# Designing a minibinder against a Streptomyces DUF222 protein

The target is a DUF222 domain-containing protein from an unclassified Streptomyces, possibly just one domain of it. Its binding site is mostly helical, mixing leucines and alanines with charged side chains, and includes a stretch of loop.

Target sequence: MTPEADRMLNPERPTERLEEKAARLALLTPPGPALRLHEAAEKLRAAAEAAIEIQKVRGRAPDQWAYDLDNYLGGPIGVLCGLLSPELALDLADFLDATAADAVRQARMGGSEEAVTDGYPTTMARRILGERA

Starting design, an 88-residue minibinder: SIETYTGPAKLVKLDGRYFLVFVDAEDSDDEEVNAIAPVIKVGDELVVLNADPGVEVPDDVDVIQRYEATLTVDGDNYDLTSTPLPDN

Folding the sequences together gives this model.
């Protein structure tokens, strides 16, 4: 339902307070594939930035991530976590955001967001957000 | 019909979502209006998802970034041109 359609069903609505208007618009703006990719990117970026801040507080350089995680966790889990650096996470977040922007552009040109987002971008976002099939 | 909102706008975050809020902007009839648009923030760009006039904006809202912006609404199509304004 769009704000214009909502006004046609509920004419004469008075000016709304910011928080109430924002909440109602959020309900009237259902999440599409691009918004989902962006939400995943934001979550991933926040986690990566927090990890980078911890490295700085502990006096560790970015290239010490793999070594530190291997020492802390050990074994195959340590190896996997060492490959998944905060910098890689930031790159992945940038990829998801670029894909989201492309999806919106396609929809504006008469296409669909799904044409851009279907496949791995959507699967990655779903895993990052903790969603199950 | 096409609606346009031109003027100062504020990026805010409410309940985990970004909104671009126009305060005392000019609509396509050169009348002052407040309007709000949920957006996706992609780096330094804003992607508009929706827009509606008729919002009362408090003076103490926490502003992430200020812009001089023009938002054009043509049905379900949104076009935003924005320039960040310096803030401290």

All structures and outcomes here come from computation and would need checking by experiment. Each trial makes replacements in the best design so far, called the template, and is compared with it.

1. What does V42L+V48I do to the starting design? The variant underperforms badly in silico. In the template, binder Val42 on strand 4 rests against target Asp97, while Val48 on strand 5 grazes target Arg108. Each replacement adds just one carbon, yet the variant cannot be placed reliably on the target, leaving no contacts to explain why.

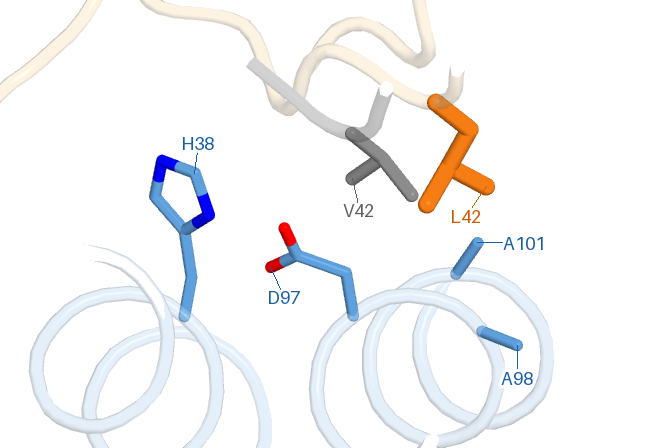
V42L near target His38, Asp97, Ala98 and Ala101, with the old side chain gray, the new one orange and target residues blue. Dashes in these pictures mark polar contacts in a single prediction; the text goes by what most predictions agree on, which may be fewer bonds.

2. How does P38L fare on strand 4? It is predicted to boost binding and joins the template. Proline only brushes target Leu25 and Thr29, whereas leucine settles against both. The longer nonpolar side chain probably fills space that proline leaves open, and leucine generally suits a strand better.

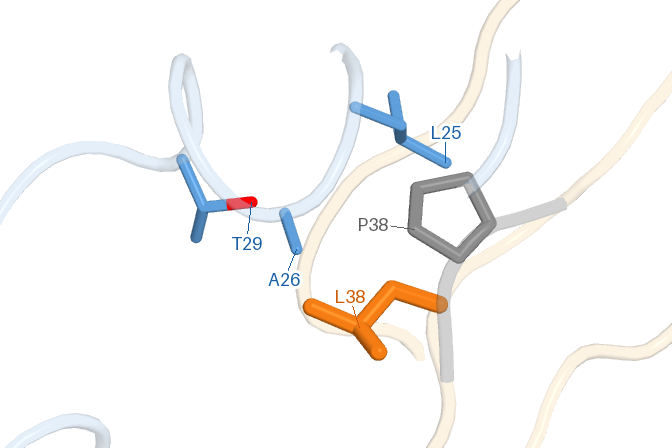
P38L beside target Leu25, Ala26 and Thr29.

3. What happens with A37M+N50T? The modelled interface deteriorates. Binder Ala37 skims target Leu25, but methionine finds no lasting contact. On strand 5, Thr50 still lies against target Leu25 and Thr29 but lacks the hydrogen bond that Asn50 makes to Thr29. That loss is a plausible cause, though methionine may contribute.

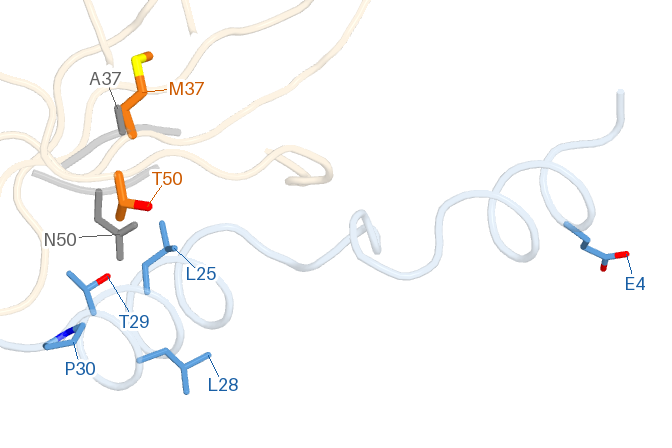
A37M+N50T with target Glu4, Leu25, Leu28, Thr29 and Pro30.

4. What is the effect of E3K+R17K? Predicted binding is essentially unchanged, so the template stays. Binder position 3 on strand 1 has no stable target contact with either charge. On strand 2, lysine leans on target Ala26 as arginine does, suggesting that this contact does not need arginine's guanidinium group.

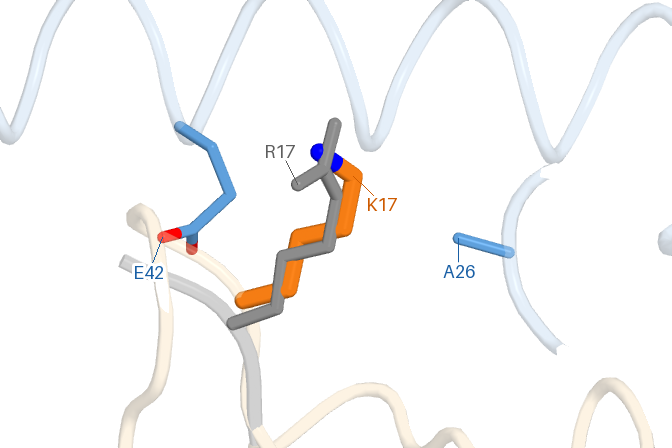
R17K near target Ala26 and Glu42.

5. How does V42A+A51V compare? It underperforms by a wide margin in silico. Binder Val42 touches target Asp97 and Ala98, but alanine reaches only Asp97, and binder position 51 loses its faint contact with target Leu25. The binder shifts, bringing its Tyr18 onto target His38 and Glu42 while its Gly54 loses a backbone hydrogen bond to target Glu16. Either replacement could drive the shift.

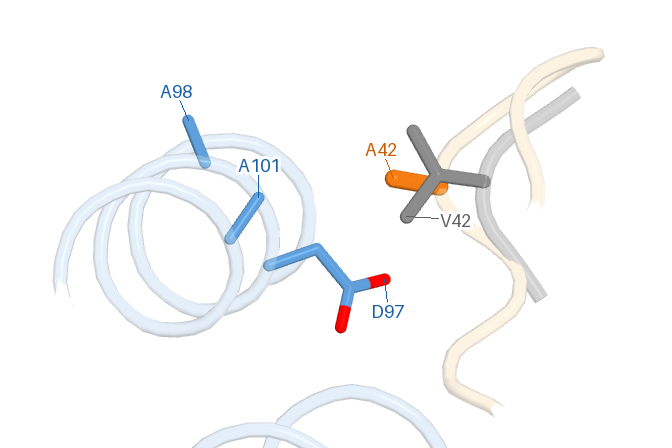
V42A beside target Asp97, Ala98 and Ala101.

6. What does I40K do on strand 4? It is predicted to diminish binding sharply. Isoleucine sits against target His38, Asp97 and Ala100, and with lysine no dependable binding position emerges. Despite the nearby aspartate, this spot seems to favor a nonpolar side chain, probably because burying a charge strips it of water.

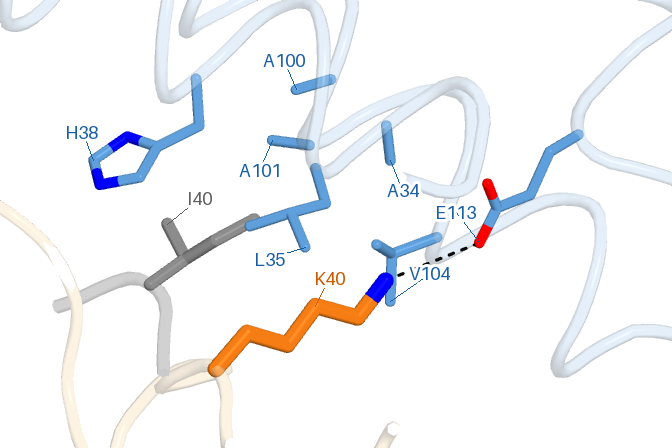
I40K among target Ala34, Leu35, His38, Ala100, Ala101, Val104 and Glu113.

7. What comes of N50G+V73I? The pair underperforms in silico. Glycine gives up the hydrogen bond from binder Asn50 to target Thr29 and most of its packing against target Leu25 and Thr29. Position 73 on strand 6 has no lasting target contact before or after, so the missing asparagine is the likelier cause.

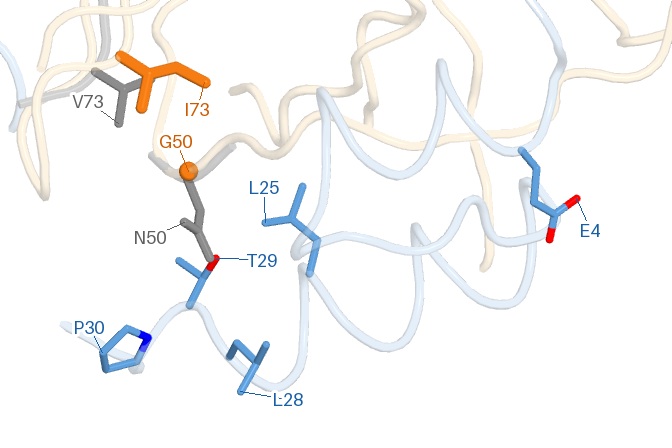
N50G+V73I with target Glu4, Leu25, Leu28, Thr29 and Pro30.

8. How does the design respond to R17E+F19G on strand 2? The modelled interface deteriorates severely. In the template, binder Arg17 meets target Ala26, and binder Phe19 covers target Ala22 and Leu25. The variant has no trustworthy placement. Removing the ring probably costs nonpolar packing and loosens the strand, but the charge reversal may also matter.

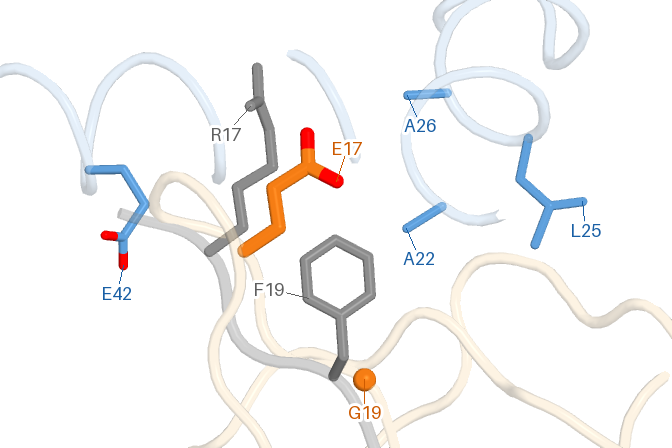
R17E+F19G near target Ala22, Leu25, Ala26 and Glu42.

9. What follows from G16V+N50L+E56Q? Together they are predicted to diminish binding greatly. Binder Gln56 keeps glutamate's backbone hydrogen bonds to target Glu16 and Leu18. Binder Leu50 contacts target Leu25 and Leu28 but forfeits the hydrogen bond to Thr29. In a binder loop, Val16 presses on target Glu39, where glycine only grazed target Glu42. The lost bond and reduced loop flexibility are both possible causes.

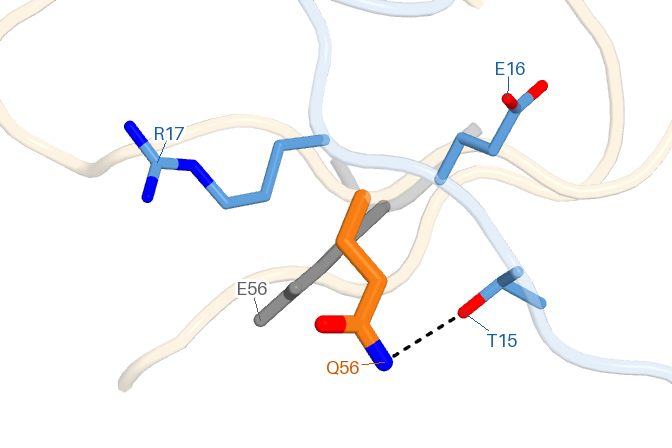
E56Q beside target Thr15, Glu16 and Arg17.

10. Where does V42N+P53D lead? It outperforms the template in silico, and both replacements carry forward. Binder Asp53 keeps proline's backbone hydrogen bond to target Lys21 and adds a salt bridge to target Arg13. Binder Asn42 retains valine's contact with target Ala98 but leaves Asp97. The new charge pair is an appealing explanation, although the trial does not isolate it.

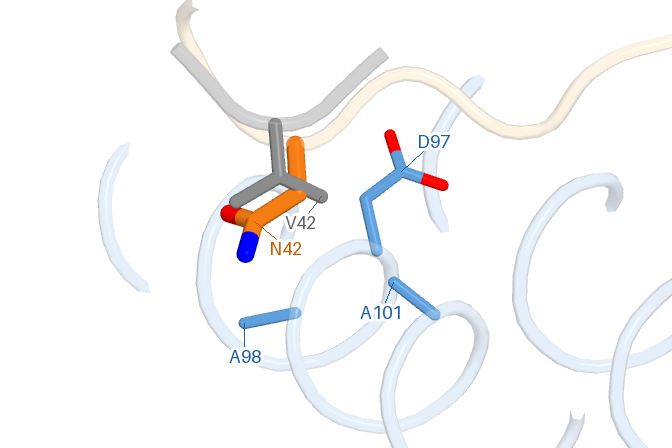
V42N near target Asp97, Ala98 and Ala101.

11. What about R17K+F19Y+N77D? The modelled interface improves, and all three enter the template. Like phenylalanine, binder Tyr19 covers target Ala22 and Leu25, but it also hydrogen-bonds to the Ala22 backbone. Binder Lys17 stays on target Ala26, as in the neutral fourth trial, and binder position 77 has no steady contact either way. The added hydroxyl is therefore the likeliest contributor.

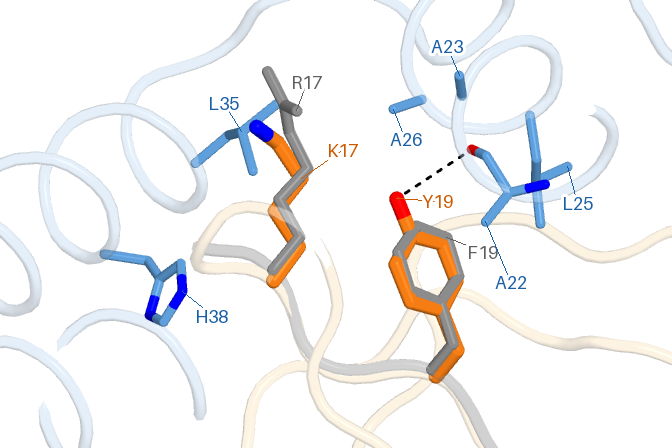
R17K+F19Y with target Ala22, Ala23, Leu25, Ala26, Leu35 and His38.

12. How does N42Y+V55L perform? It underperforms heavily in silico. Binder Tyr42 spreads from asparagine's partner, target Ala98, onto Asp94 and Asp97, while binder Leu55 keeps valine's contacts with target Leu18 and Lys21. Elsewhere, binder Ile36 and Ile40 lose touch with target Lys21 and Ala101, respectively. Extra bulk at either replaced position may disturb the surrounding fit.

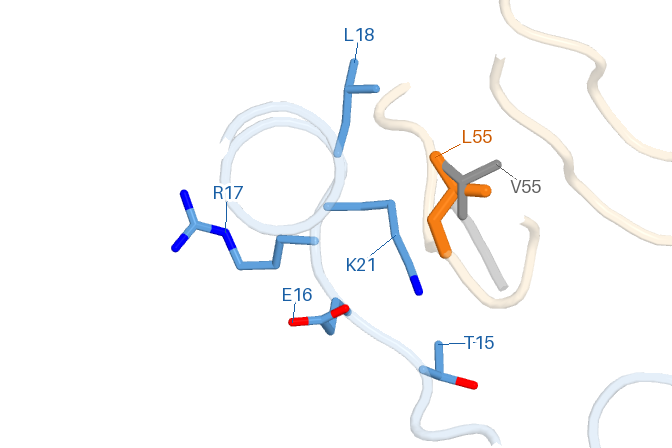
V55L beside target Thr15, Glu16, Arg17, Leu18 and Lys21.

13. What results from L14N+I36R? The modelled interface deteriorates drastically. In the template, Leu14 on strand 1 rests on target Leu18, and Ile36 on strand 4 nestles against target Lys21, Ala22 and Leu25. No reliable complex emerges for the variant. Polar side chains probably suit this greasy patch poorly, and target Lys21 may repel the arginine.

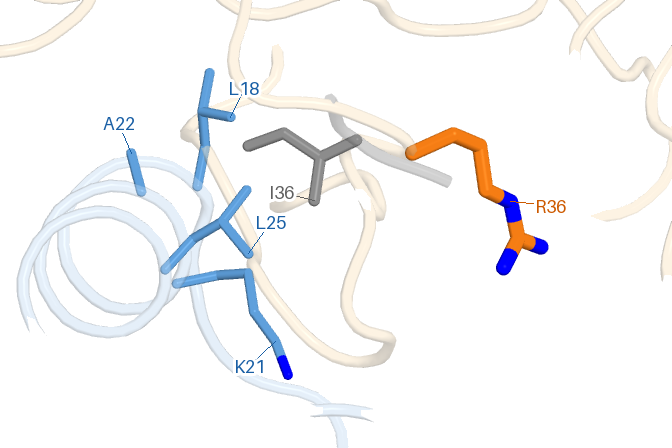
I36R, overlaid on the template's pose, with target Leu18, Lys21, Ala22 and Leu25.

14. What does K41H+N42F+N50V change? It is predicted to diminish binding substantially. Binder position 41 touches the target only lightly before and after. Binder Phe42 lies on target Asp97 instead of Ala98, and binder Val50 keeps target Leu25 but loses Pro3 and Thr29, including the hydrogen bond. Both a ring at 42 and the loss of Asn50 echo earlier setbacks, though their shares cannot be separated.

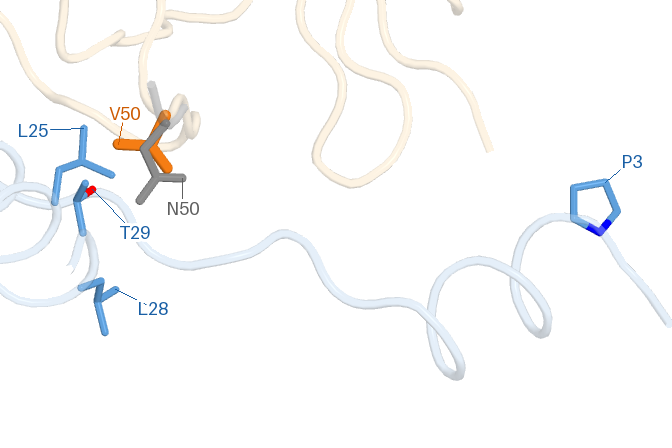
N50V near target Pro3, Leu25, Leu28 and Thr29.

15. How does K17T+N42D turn out? It outperforms in silico and becomes the template. Binder Asp42 keeps target Ala98, adds Ala101 and forms a salt bridge with Arg105, despite the like charge of target Asp102 nearby. Binder Thr17 gives up lysine's contact with target Ala26 and merely brushes His38. The salt bridge plausibly outweighs the repulsion, although threonine may help too.

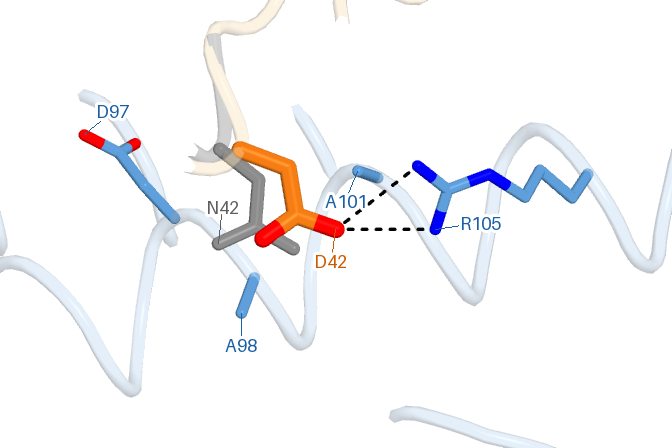
N42D with target Asp97, Ala98, Ala101 and Arg105.

16. What effect does K41R+V61N have? The modelled interface deteriorates. Binder Arg41, like lysine, only skims the target around Asp97, while binder Asn61 loses valine's light touch on target Leu18. Binder Glu56 also loses its backbone hydrogen bond to that leucine, so the polar replacement may unsettle the binder's loop.

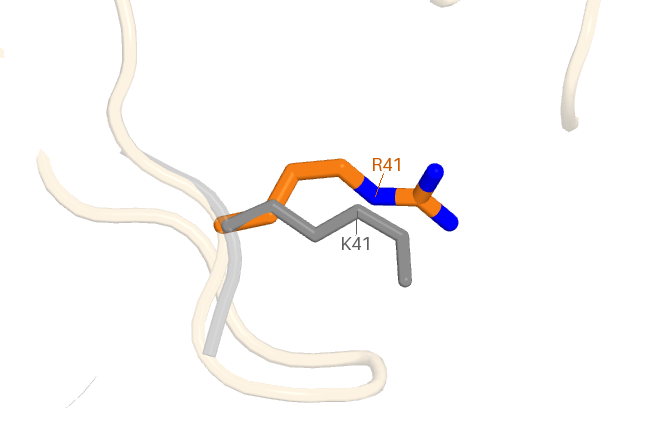
K41R, with no target residue near enough to be drawn.

The best design overall comes from trial 15 and far outperforms the start in silico. Relative to the starting design, it carries R17T+F19Y+P38L+V42D+P53D+N77D.

Final sequence: SIETYTGPAKLVKLDGTYYLVFVDAEDSDDEEVNAIALVIKDGDELVVLNADDGVEVPDDVDVIQRYEATLTVDGDDYDLTSTPLPDN

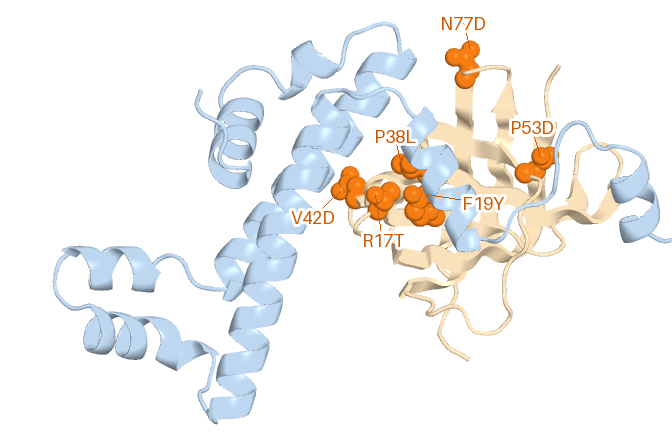
The final complex, with the target pale blue, the binder pale orange and side chains that differ from the start as orange spheres.

What does this target want from a binder? The predictions favor nonpolar cover for the target helix running through Leu18, Ala22, Leu25 and Ala26. Binder Leu14, Ile36, Leu38, Val55 and Pro58 supply it, along with Tyr19, which also hydrogen-bonds to the target backbone. Binder Ile40, Val47 and Leu49 extend the packing toward target His38, Ala101 and Val104. The evidence is cleanest for Leu38 and Ile40, whose positions were tested alone.

Around this core, the predictions favor well-placed polar groups: binder Asn50 bonding to target Thr29, and aspartates at binder positions 42 and 53 facing target Arg105 and Arg13. They also favor keeping the backbone of binder Gly54 and Glu56 paired with target Glu16 and Leu18. They disfavor lysine at binder position 40 and, judging from combined replacements, polar residues at 14 and 36, loss of the ring at 19, loss of asparagine at 50, and alanine, leucine or aromatic residues at 42.